# An antibody Fv against a RelE/ParE family toxin

The Fv covered a surface of a Pseudomonadota type II toxin-antitoxin RelE/ParE family toxin made up of the end of a helix, the long loop after it and a neighbouring strand. Hydrophobic side chains lay there among histidines, glutamates and arginines.

Target sequence: MPRLIWFPAALGDVQRAYRFLVTKNREAAQKAVGAIRSGVQILRHHPELGRPMEDMDREYREWLVDFGGSGYVILYRYDGEMVFIVAVRHQKEVGYTRVEKTLNP

Starting Fv: VH: EVQLVESGGGLVQPGGSLRLSCAASGYTFSSYGMNWVRQAPGKGLEWVGMILPGYNVKRYNQKFKDRFTISVDKSKNTLYLQMNSLRAEDTAVYYCARLDLRSKGKRFDYWGQGTLVTVSS VL: DIQMTQSPSSLSASVGDRVTITCRASKTVYKYLAWYQQKPGKAPKLLIYSASTLQSGVPSRFSGSGSGTDFTLTISSLQPEDFATYYCQQLEYIPWTFGQGTKVEIK

All structures and binding effects here were computed, and none was measured. HC and LC mark the binder's heavy and light chains, and residues without either label belong to the target. Numbering runs sequentially along each chain. Each candidate was made from the best design so far, called the parent.

## CDR-H1, CDR-H3 and the target's glutamates

The first candidate was HC S31D + LC I94A. HC S31 in CDR-H1 grazed H46, and LC I94 in CDR-L3 had no lasting contact. For this pair, predicted binding was about steady, so the parent stayed. The aspartate still only grazed H46 and the alanine found no partner, which probably explains why.

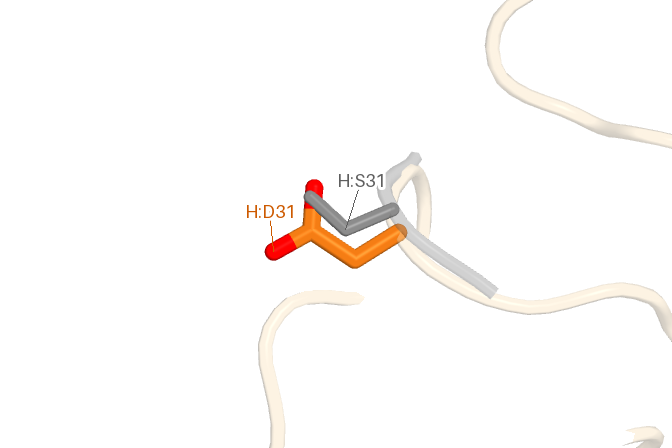
HC S31D, with the old side chain gray and the new one orange; target residues, blue in other close-ups, are too distant to appear. These views use one predicted model apiece and draw its polar contacts as dashes; the text counts only contacts that most of the models share.

HC S103H + LC K27D changed a CDR-H3 serine with no regular partner and a CDR-L1 lysine salt-bridged to E54. Introduced into this binder, the pair was a predicted setback. The complex could not be modelled reliably. Aspartate near E54 would plausibly turn attraction into repulsion, but neither mutation was tried alone.

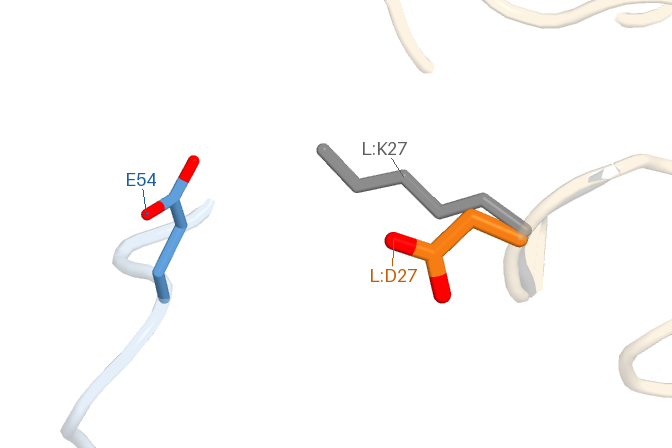
LC K27D and target E54.

HC K106S replaced a CDR-H3 lysine that lay against E48 and hydrogen-bonded to its backbone, close to the like-charged R61. The computed verdict was destabilizing for binding. No dependable pose emerged, but the hold on E48 may have been worth more than any relief from repulsion.

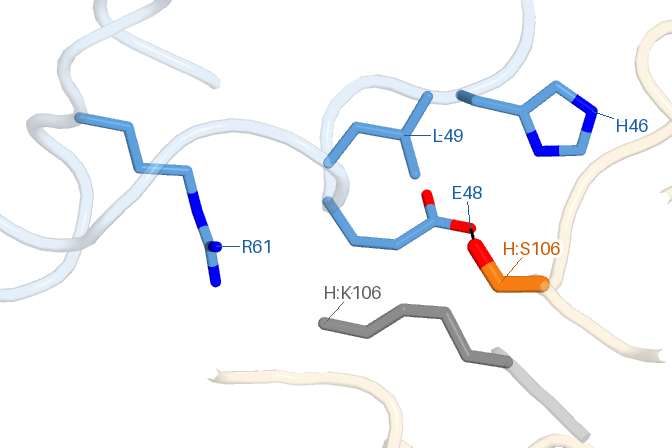
HC K106S with target H46, E48, L49 and R61.

## The arginine patch and the helix edge

LC Y30E altered a CDR-L1 tyrosine resting on R58. Predicted affinity increased relative to the parent, and the mutation was kept. The glutamate still lay against R58, while HC Y55 picked up H46. An acid beside an arginine likely gave a better charge match.

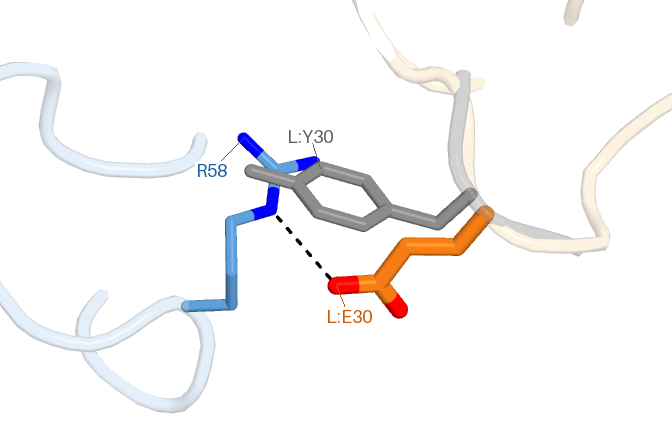
LC Y30E beside target R58.

Next came LC E92D, shortening a CDR-L3 glutamate that touched P52 and formed a salt bridge with R61. Relative to the parent, modelled affinity was lowered. Lost reach toward R61 was one possibility, but without a trustworthy pose the cause stayed open.

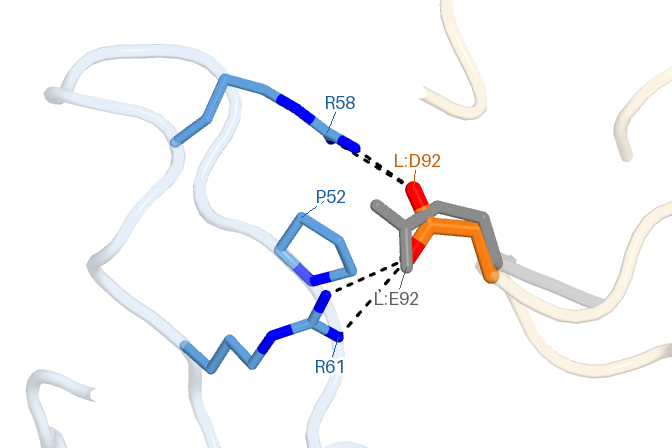
LC E92D with target P52, R58 and R61.

In HC S31D + HC V57D, the serine had no persistent contact in this parent, while the CDR-H2 valine leaned on W63. Predicted affinity went up, and both mutations were carried forward. HC D31 brushed H46, and HC D57 lay against I42 on the helix. HC L52 also gained I42, and HC Y55 traded H46 for Q41. CDR-H2 may have settled better along the helix, although neither mutation could be credited alone.

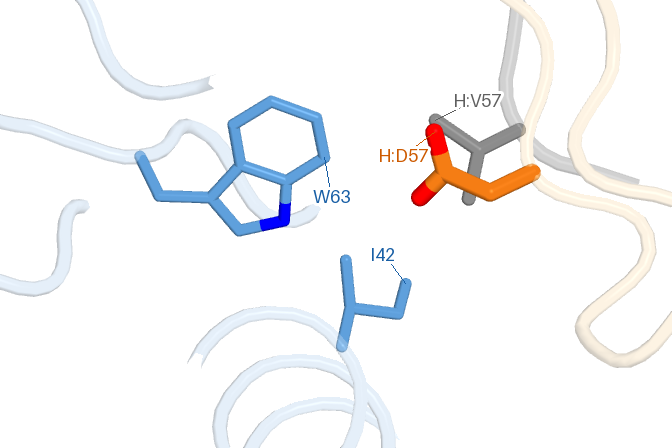
HC V57D with target I42 and W63.

HC N56D + LC E92D combined a change at an unengaged CDR-H2 asparagine with shortening of the glutamate on P52 and R61. For this candidate, computed binding was lower. HC D56 found no partner, while LC D92 kept P52 and bridged both R58 and R61. Those contacts did not explain the loss.

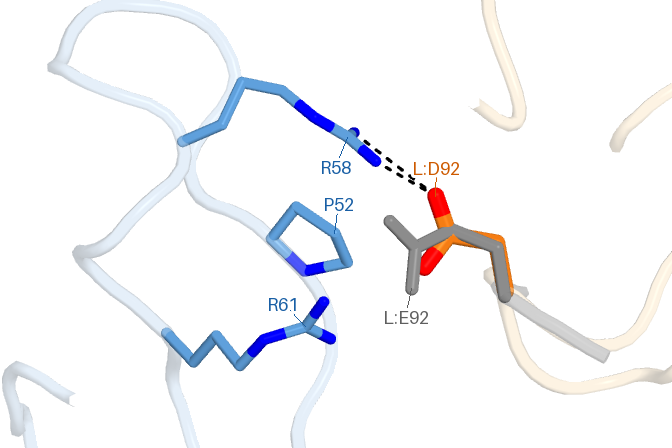
LC E92D near target P52, R58 and R61.

LC E30Y restored tyrosine in place of the glutamate, which by now both touched R58 and formed a salt bridge with it. In this binder, the reversion was a setback for predicted binding. The tyrosine contacted P52 and R58 but could not form the bridge, supporting the idea that charge mattered more here than aromatic surface.

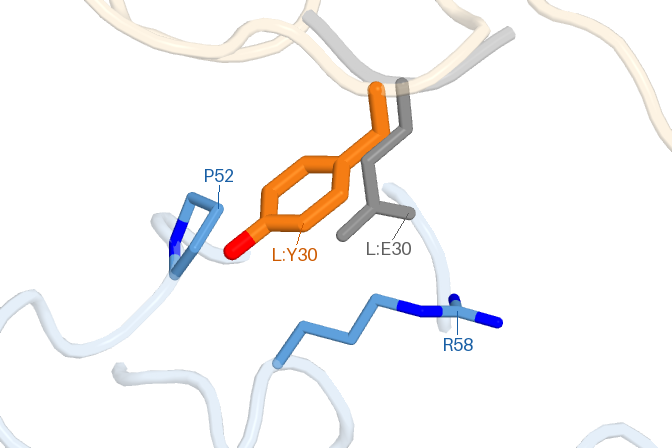
LC E30Y with target P52 and R58.

## The strand and the loop facing CDR-L3

HC R59Y + HC L99F replaced a CDR-H2 arginine that lay on W63 and hydrogen-bonded to the L64 backbone, along with a CDR-H3 leucine that skimmed L49. The prediction judged the pair strongly destabilizing for binding. The Fv could not be placed with confidence. Loss of the hydrogen bond or crowding by either ring could have been responsible.

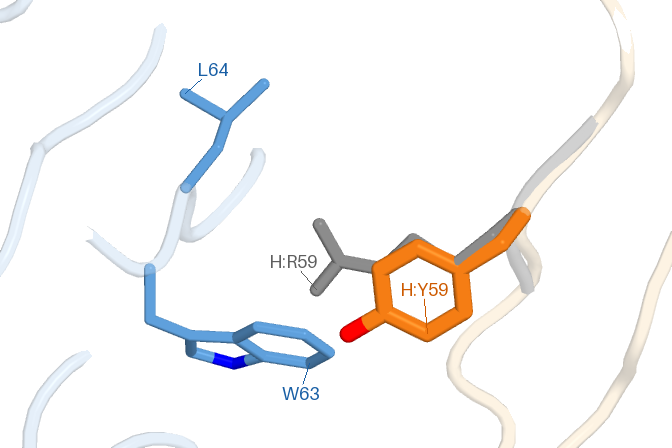
HC R59Y, laid onto the parent's pose, with target W63 and L64.

LC E92D + LC I94A again shortened the glutamate contacting P52 and R61, this time also trimming the nearby isoleucine, which had no stable target contact. Modelled affinity increased over the parent, and both were retained. LC D92 kept P52 and bridged R58 instead of R61, while LC A94 stayed unengaged. LC Y93 gained contact with R51, although LC K27 also came near that like charge.

Since LC E92D had fared worse in its earlier settings, and LC I94A had been part of a neutral pair, the gain seemed to depend on context. Perhaps alanine let CDR-L3 adjust to the shorter acid.

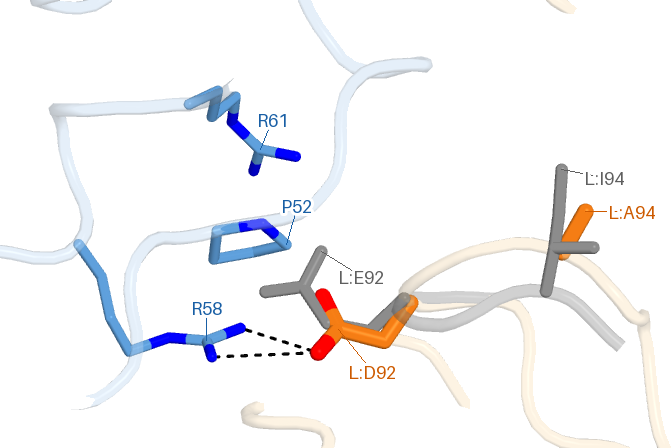
LC E92D + LC I94A with target P52, R58 and R61.

## Around I42 and L49

HC D57I put a branched hydrophobic residue where the aspartate met I42. Against the parent, predicted affinity was sharply lowered. No reliable pose was available to show why. The loop may have needed a small or charged residue here despite its nonpolar neighbour.

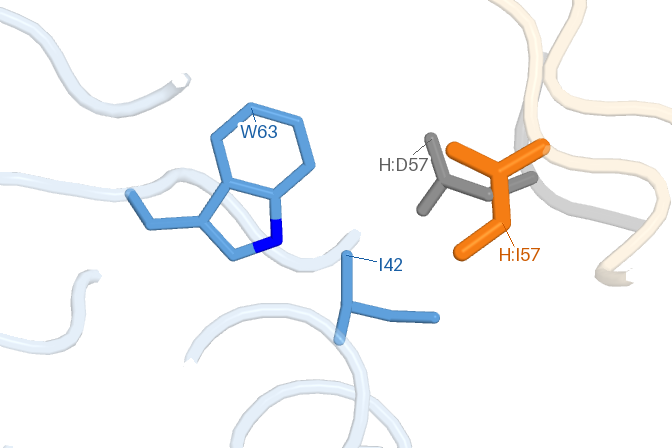
HC D57I with target I42 and W63.

HC L101Y + LC D92N changed the CDR-H3 leucine seated on H46 and L49 and the aspartate that touched P52 and bridged R58. Computed affinity went far down. The binding geometry was uncertain. Tyrosine might have been too bulky, and asparagine lacked the charge for a salt bridge, but their effects could not be separated.

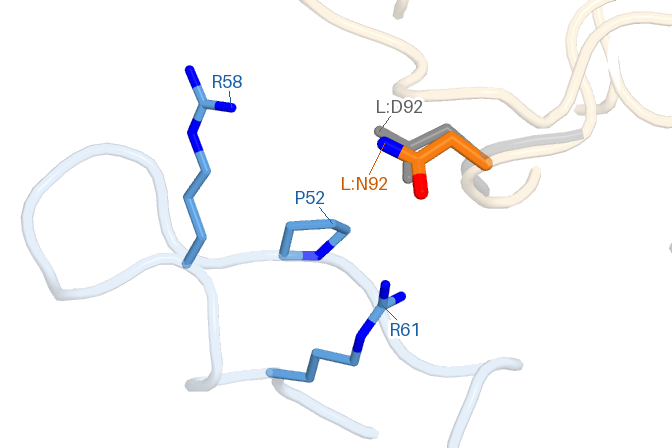
LC D92N with target P52, R58 and R61.

HC D57L + HC L101Y altered both the aspartate on I42 and the leucine on H46 and L49. For this combination, expected binding was much lower. Again, no convincing pose was found. Each mutation echoed an earlier losing candidate, so either could have contributed.

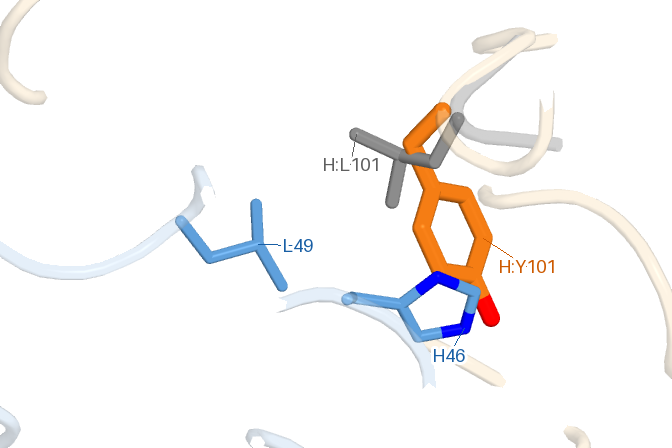
HC L101Y, laid onto the parent's pose, with target H46 and L49.

HC D57F + LC W96F replaced that same aspartate on I42 and a CDR-L3 tryptophan pressed against L49. Brought into this binder, the pair was a large predicted setback. HC F57 spread over S38, G39, I42 and V65, and LC D92 gained a bridge to R61, but LC F96 hardly reached L49. Poorer cover of L49, loss of the HC acid, or both apparently outweighed the added contacts.

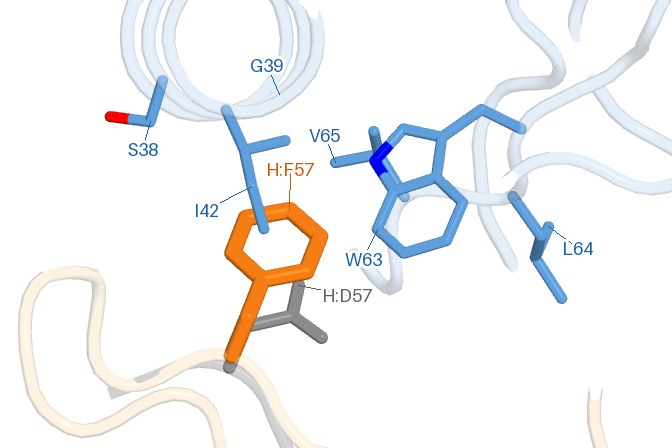
HC D57F with target S38, G39, I42, W63, L64 and V65.

## The CDR1 loops at the rim

HC Y32D + LC V29I changed a residue in each CDR1, neither in steady contact with the target. The computed verdict was stabilizing for binding, and both were kept. HC D32 still had no regular partner, and LC I29 only brushed R58, so direct contacts explained little. Loop shape or longer-range electrostatics may have played a part.

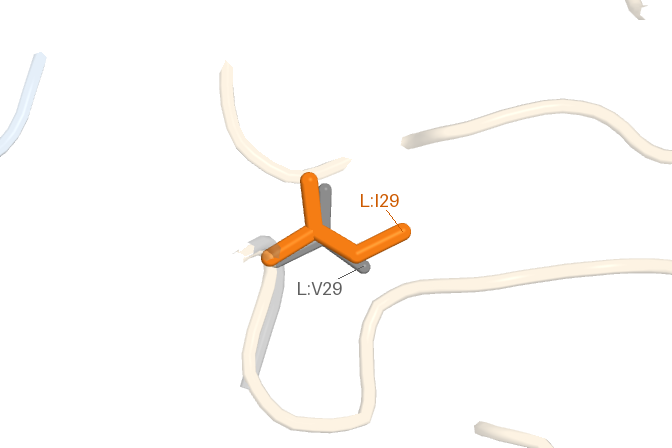
LC V29I, with no target residue close enough to draw.

## The interface as a whole

The best design carried HC S31D + HC Y32D + HC V57D and LC V29I + LC Y30E + LC E92D + LC I94A. Its predicted binding was far better than that of the starting Fv, and its interface was modelled with confidence.

Final Fv: VH: EVQLVESGGGLVQPGGSLRLSCAASGYTFSDDGMNWVRQAPGKGLEWVGMILPGYNDKRYNQKFKDRFTISVDKSKNTLYLQMNSLRAEDTAVYYCARLDLRSKGKRFDYWGQGTLVTVSS VL: DIQMTQSPSSLSASVGDRVTITCRASKTIEKYLAWYQQKPGKAPKLLIYSASTLQSGVPSRFSGSGSGTDFTLTISSLQPEDFATYYCQQLDYAPWTFGQGTKVEIK

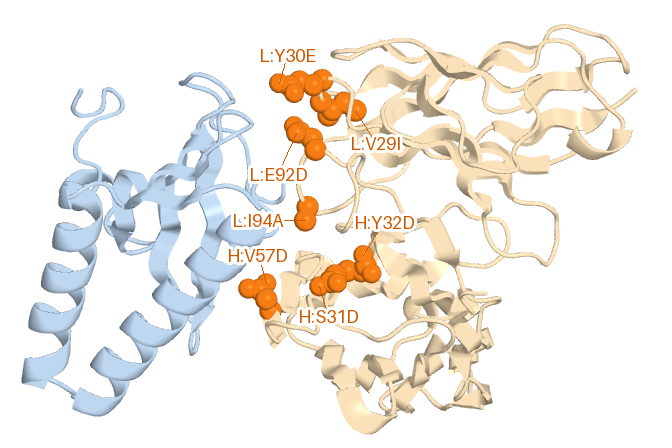
The final complex, with the target pale blue, the binder pale orange and side chains that differ from the start as orange spheres.

The predictions favored a hydrophobic centre with polar and charged partners around it. HC L52, HC L101 and LC W96 covered L49. Along the helix, HC Y55 hydrogen-bonded to H45 and the small, acidic HC D57 met I42. The long side chains of HC R59 and HC K106 reached the backbones of L64 and E48, respectively, and LC K27 paired with E54. LC Y32 held E48, and LC Y93 lay over R51 and P52, though these tyrosines, like HC L52 and HC Y55, were never varied.

The clearest predicted preference was for an acid facing R58, with glutamate beating tyrosine at LC 30 in both directions. An acid also suited LC 92, but aspartate won only alongside LC I94A.

The predictions argued against isoleucine at HC 57 and serine at HC 106. With less certainty, since the mutations came in pairs, they also disfavored leucine or phenylalanine at HC 57, aromatic rings at HC 59, HC 99 and HC 101, a smaller ring at LC 96, a neutral LC 92 and a reversed charge at LC 27.